# Tuning a minibinder against a Streptomycetaceae carrier domain-containing protein

The starting design is a 93-residue minibinder that rests its first helix and several loop residues against a largely helical face of its target, a carrier domain-containing protein from Streptomycetaceae. All structures and outcomes here are computed predictions, not laboratory measurements.

Target sequence: MDQGEMTEQLVSDSRDGLTAVMDAIVSAAGNAGVDEVVLARLRCLHAADQDTLLKTPAELGLDSLTWLEVLTVLEERFDVLLPDAVVVTAESRTVLGLARALADCRRAGAESNSEKG

Starting binder sequence: SPKNAFVVIVKGKKLRRAEADSAEIDNYIDRKEKAGKKVKKFPSDFDADAIKKARKAARDWAKDNGIDSVELLIIKIDKDGNITVFDEDVPAQ

The site combines exposed hydrophobic side chains with acidic ones. The binder's Ile9, Ala20, Ile25 and Tyr28 gather around target Leu65, while its Ile9 and Arg16 lie against target Leu68. From the binder's helix, Arg31 pairs with target Asp63, and Tyr28 and Lys32 both reach target Glu69. The binder's loop residues Lys11, Lys14 and Arg16 form salt bridges to a patch made up of target Glu75, Glu76 and Asp84.

Each variant carries a mutation in the binder and is compared with the reference, the best design so far.

## Arg31Glu

Is the Arg31Glu variant predicted to bind more or less avidly than the starting design? Far less avidly. In the binder's first helix, Arg31 forms a salt bridge with target Asp63 and a hydrogen bond with target Thr66. With glutamate there, no reliable bound arrangement emerges. A likely reason is that an attraction to the target's aspartate becomes a repulsion.

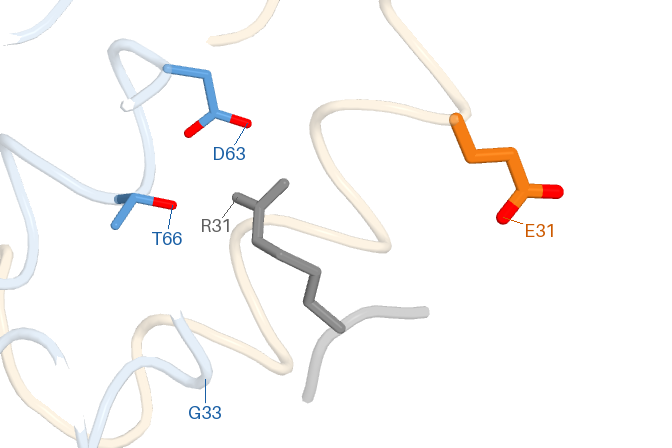
Arg31Glu is overlaid on the reference pose, with the old side chain in gray, the new one in orange, and target Gly33, Asp63 and Thr66 in blue. Throughout, dashed lines are the polar contacts of just the one model drawn; a bond that most other predictions lack is treated as absent in the text.

## Arg31Ala

Does Arg31Ala count as a stronger predicted binder, a weaker one, or no change? A much weaker one. Alanine is too short to reach target Asp63 or Thr66 and has no polar group to offer them, and the binder cannot be placed with confidence. Since alanine adds no negative charge, losing the arginine appears damaging in itself.

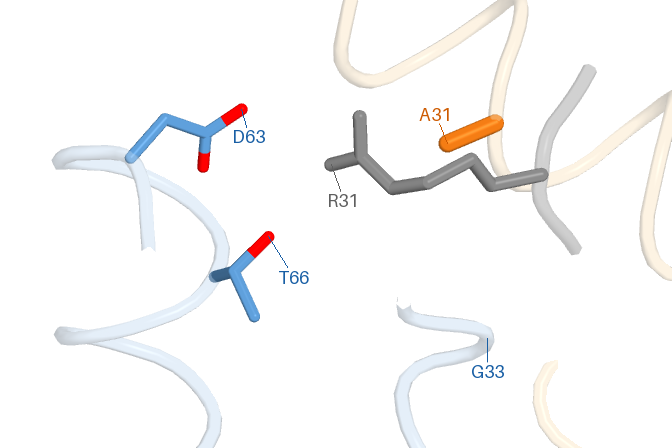
Arg31Ala is shown beside target Gly33, Asp63 and Thr66.

## Ala35Leu

In what direction, if any, does Ala35Leu move predicted binding? Upward. One helical turn beyond binder Arg31, Ala35 touches target Gly33, whereas the longer leucine lies against target Asn31 and may cover this edge of the site better.

Elsewhere, binder Arg31 gains a hydrogen bond to the backbone of target Ala32. Binder Lys14 loses its salt bridge to target Glu75, and binder Ile25 leaves target Leu65, so the benefit may reflect a wider adjustment. Ala35Leu is carried forward in the new reference.

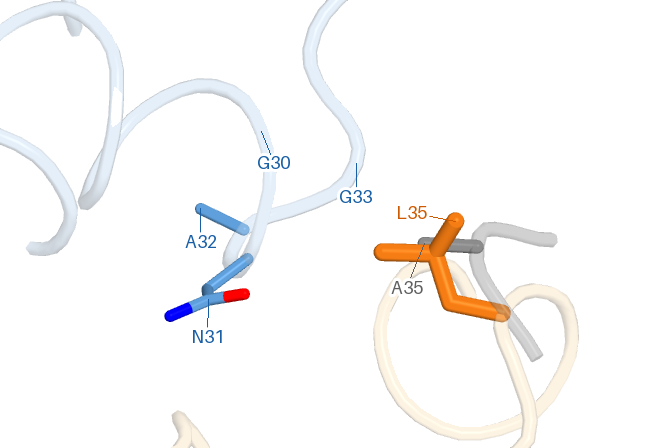
Ala35Leu appears alongside target Gly30, Asn31, Ala32 and Gly33.

## Tyr28Phe

Would swapping the reference for the Tyr28Phe variant improve predicted binding? No, it is a setback. On the binder's helix, Tyr28 rests against target Leu65 and hydrogen-bonds to target Glu69. Phenylalanine touches both residues but lacks the hydroxyl for that bond.

Binder Lys37 also loses its hold on target Asn31, although binder Arg31 picks up a hydrogen bond to target Thr66. The hydroxyl seems to contribute something the ring alone cannot.

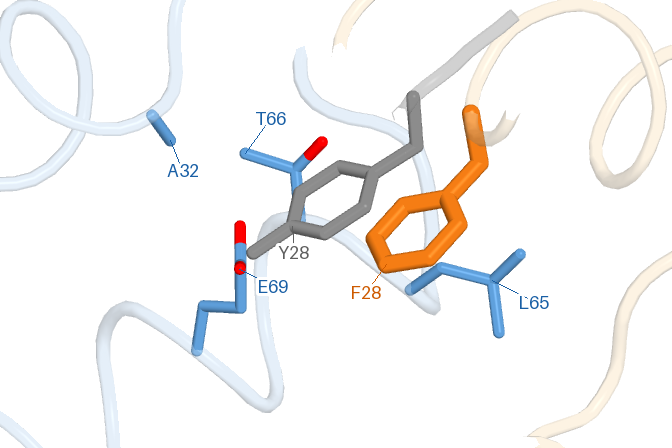
Tyr28Phe is shown among target Ala32, Leu65, Thr66 and Glu69.

## Arg31Ala alongside Leu35

With Leu35 in the binder, is the Arg31Ala variant expected to bind more or less avidly than the reference? Far less avidly. Alanine keeps the arginine's contact with target Gly33 but gives up the salt bridge to target Asp63 and the hydrogen bond to the backbone of target Ala32.

Hydrogen bonds from binder Glu19, Lys32 and Lys37 disappear too, and new packing by binder Lys11 and Lys14 does not make up the difference. The arginine may help hold the surrounding interface in register.

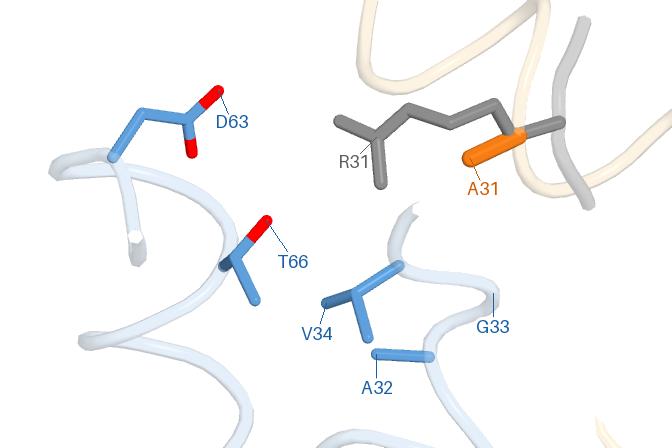
Arg31Ala is drawn with target Ala32, Gly33, Val34, Asp63 and Thr66.

## Lys32Asn

Where does the prediction put Lys32Asn: stronger, weaker or unchanged? Much weaker. From the binder's helix, Lys32 lies against target Ala32, hydrogen-bonds to the backbone of target Asn31 and forms a salt bridge with target Glu69. The variant has no dependable docked position. Asparagine can make hydrogen bonds, but it probably lacks the reach and charge needed to link these parts of the target.

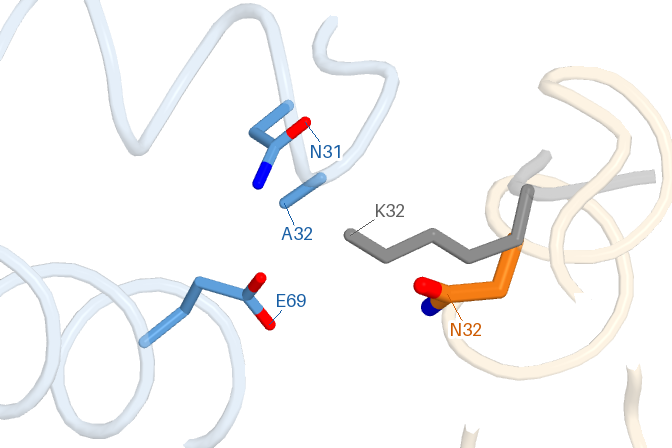
Lys32Asn is shown with target Asn31, Ala32 and Glu69.

## Tyr28Asp

Which way, if at all, does Tyr28Asp shift modelled binding? Sharply downward, leaving no trustworthy bound structure. Aspartate removes the ring that covers target Leu65 and puts a negative charge where the binder had a hydrogen bond to target Glu69. Both effects may explain why it fares worse than phenylalanine, which keeps the ring.

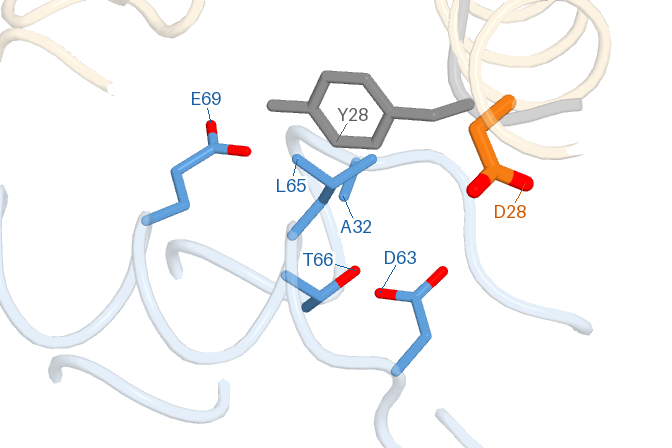
Tyr28Asp is overlaid on the reference pose near target Asp63, Leu65, Thr66 and Glu69.

## Arg31Tyr

Would adopting Arg31Tyr improve the expected binding? No, it is a large setback. Tyrosine offers bulk and a hydrogen-bond donor, but it cannot reproduce the arginine's salt bridge with target Asp63, and the binder's placement becomes uncertain. This suggests that filling the space beside target Ala32 and Gly33 is not enough.

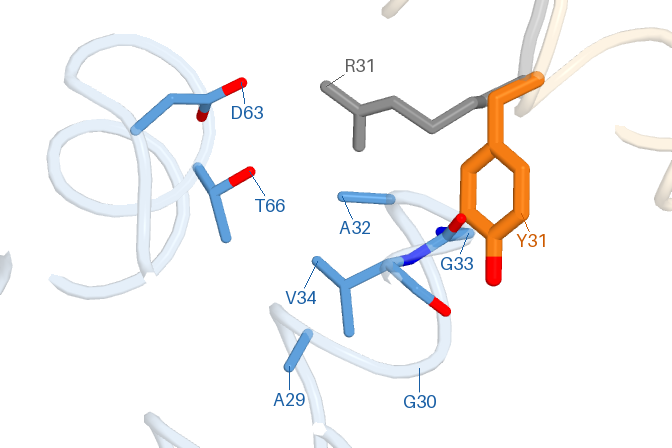
Arg31Tyr is superimposed on the reference pose beside target Ala32, Gly33, Asp63 and Thr66.

## Arg16Lys

Is the Arg16Lys variant computed to bind more or less avidly than the reference? About equally avidly. In a binder loop, Arg16 pairs with target Glu75 and touches target Val87. Lysine keeps the salt bridge, lies against target Leu68 and Leu71 instead, and hydrogen-bonds to the backbone of target Leu82. Either long, positive side chain seems to serve, and the reference keeps its arginine.

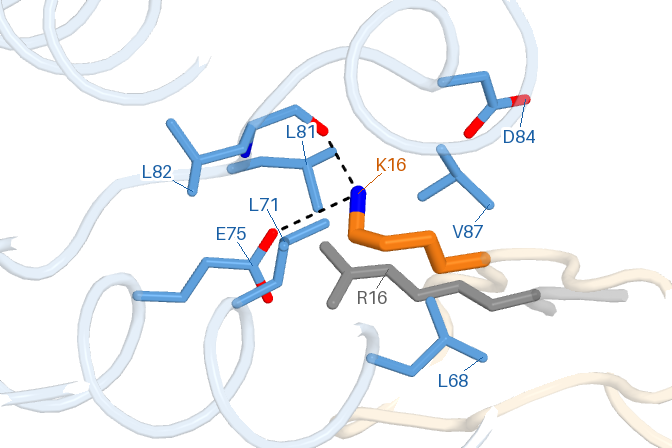
Arg16Lys is shown among target Leu68, Leu71, Glu75, Leu82 and Val87.

## Lys32Glu

Does Lys32Glu belong with the stronger, weaker or unchanged predicted binders? With the much weaker ones. A glutamate side chain cannot donate the lysine's hydrogen bond to the backbone of target Asn31, and it would probably repel target Glu69. No convincing complex emerges. Together with the asparagine variant, this points to a need for positive charge at binder position 32.

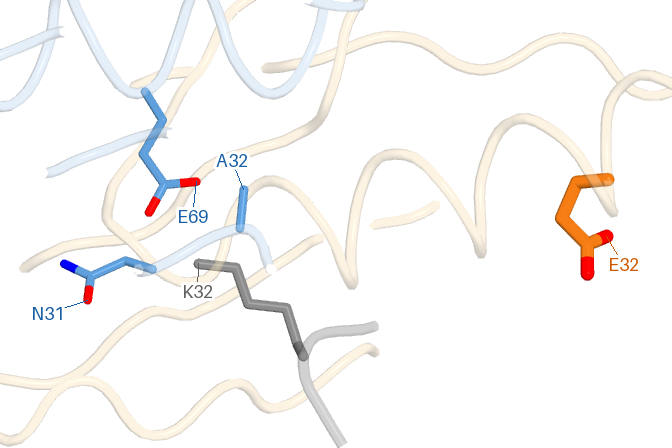
Lys32Glu is laid onto the reference pose with target Asn31, Ala32 and Glu69.

## Arg31Asp

In what direction, if any, does Arg31Asp take predicted affinity? Steeply downward. The short, acidic side chain replaces one that reaches both target Asp63 and the backbone of target Ala32, and the binder finds no reliable position. Acidic, small and aromatic replacements all fare badly here, plausibly because each lacks arginine's long, positively charged side chain.

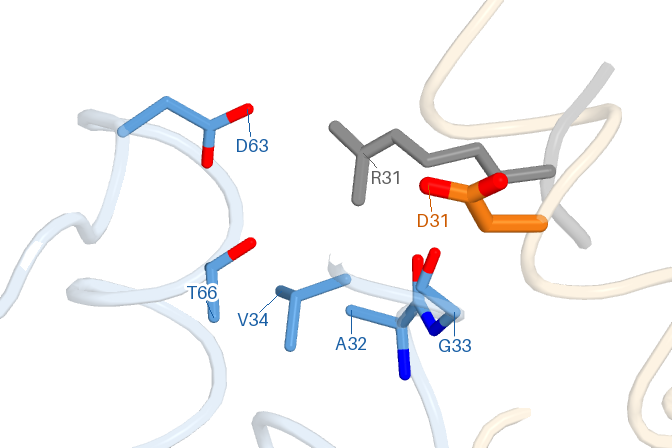
Arg31Asp is overlaid on the reference pose near target Ala32, Gly33, Asp63 and Thr66.

## Ile75Trp

Would trading the reference for Ile75Trp improve modelled binding? No, it is a step back. Ile75, on the binder's second strand, only grazes target Leu65. Tryptophan makes fuller contact with that leucine, but the backbone hydrogen bond from binder Glu19 to target Ser64 is lost. The large ring may nudge the binder's loop out of place, costing more than the added packing returns.

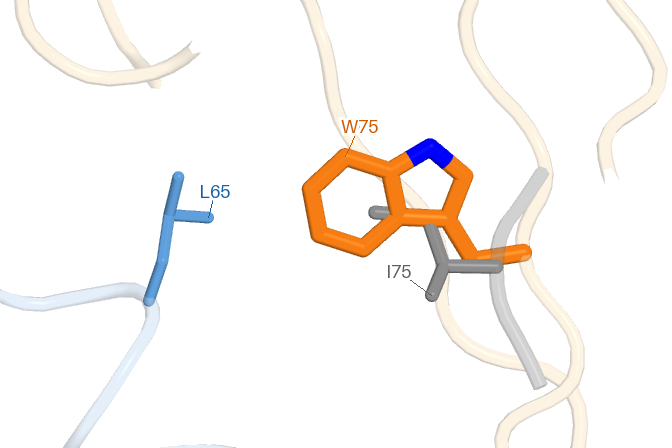
Ile75Trp is shown next to target Leu65.

## Ile9Pro

Is the Ile9Pro variant predicted to hold the target more or less avidly than the reference? More avidly. The binder's loop residue Ile9 sits against target Leu65 and Leu68, whereas proline only brushes target Thr72 and Glu75. Those contacts alone do not explain the gain.

The neighbours offer a clue. Binder Val7 now meets target Leu68, and binder Ala18 and Ile25 meet target Leu65, although binder Arg16 leaves target Val87. Proline restricts the backbone and may shape the loop so that these residues settle onto the leucines. Ile9Pro joins Ala35Leu in the new reference.

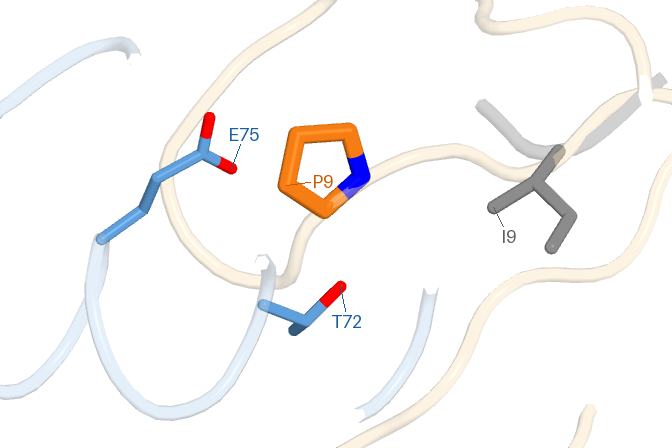
Ile9Pro is shown near target Thr72 and Glu75, with the previous binder laid onto the new pose.

## Leu35Lys

Is Leu35Lys a stronger binder, a weaker one, or no change in the prediction? Essentially no change. Binder Leu35 touches target Asn31 and Gly33 in the current reference, and lysine keeps only the glycine contact. Its long hydrocarbon stem may stand in for leucine at this edge of the site. Leucine stays in the reference.

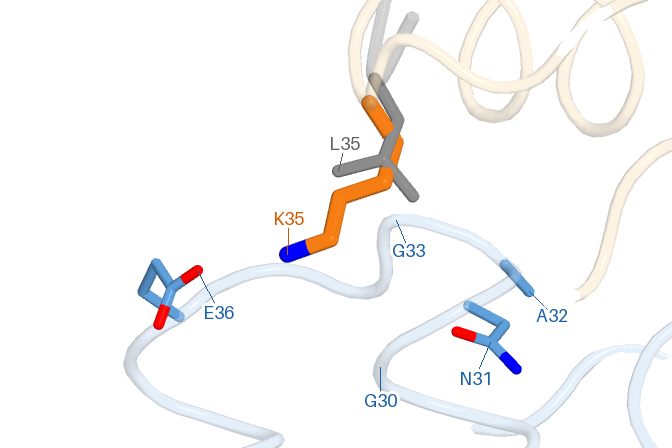
Leu35Lys appears with target Asn31, Ala32, Gly33 and Glu36.

## Val7Trp

Which way, if any, does Val7Trp move expected binding? Downward. Val7, on the binder's first strand, rests on target Leu68, but tryptophan finds no consistent contact with the target. Binder Arg16, Ala18 and Glu19 lose their respective contacts with target Leu71, Leu65 and Ser64, while binder Glu24 gains a hydrogen bond to that serine. The ring probably fits poorly and disturbs the nearby loop.

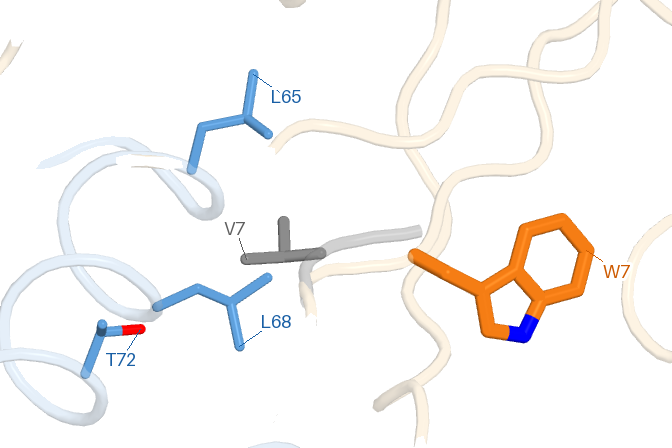
Val7Trp is drawn with target Leu65, Leu68 and Thr72.

## Val7Met

Would replacing the reference with Val7Met improve predicted binding? No, it is a major setback. Methionine touches target Leu68 as valine does, and binder Arg16 shifts from target Leu71 to target Val87. These modest differences do not explain so large a drop. Valine's compact, branched shape may suit the strand, but size cannot be the whole story, since the larger tryptophan costs less.

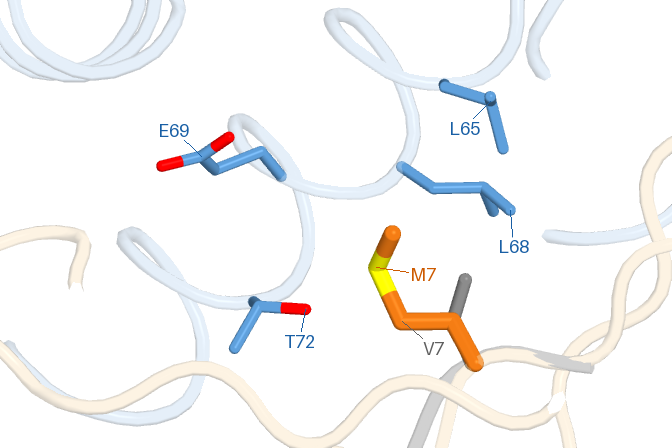
Val7Met is shown beside target Leu65, Leu68, Glu69 and Thr72.

## The final design and what the target wants

The best design carries Ile9Pro and Ala35Leu. It is predicted to bind far better than the start, and its interface is modelled with confidence.

Final binder sequence: SPKNAFVVPVKGKKLRRAEADSAEIDNYIDRKEKLGKKVKKFPSDFDADAIKKARKAARDWAKDNGIDSVELLIIKIDKDGNITVFDEDVPAQ

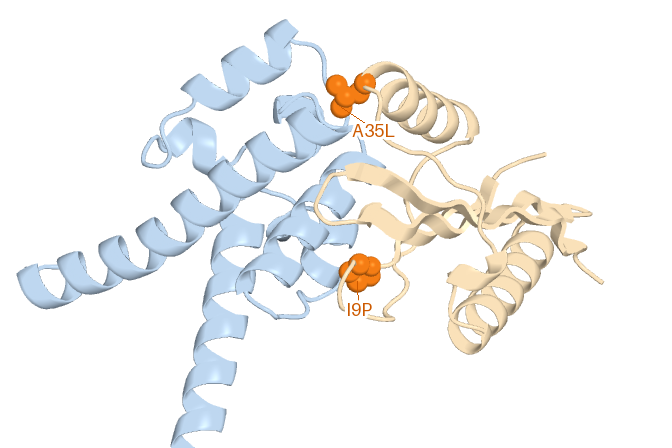
The final complex shows the target in pale blue and the binder in pale orange, with the Ile9Pro and Ala35Leu side chains as orange spheres.

The predictions favor a binder helix that meets the target's acids with long, positive side chains: Arg31 for target Asp63 and Lys32 for target Glu69, each also hydrogen-bonding to the target's backbone. Beside them, binder position 28 does best with tyrosine, whose ring covers target Leu65 while its hydroxyl reaches target Glu69.

Over target Leu65 and Leu68, the favored arrangement is close packing by binder Val7, Ala18 and Ile25, with proline at loop position 9. There is more freedom at binder position 16, where arginine or lysine can pair with target Glu75, and at binder position 35, where leucine improves on alanine and lysine does about as well as leucine.

The predictions argue against acidic residues at binder positions 28, 31 and 32, and against giving up the positive charge at the latter two. They also disfavor tryptophan at binder position 75 and tryptophan or methionine at binder position 7, where the smaller, branched side chains appear to suit the target's leucine patch better.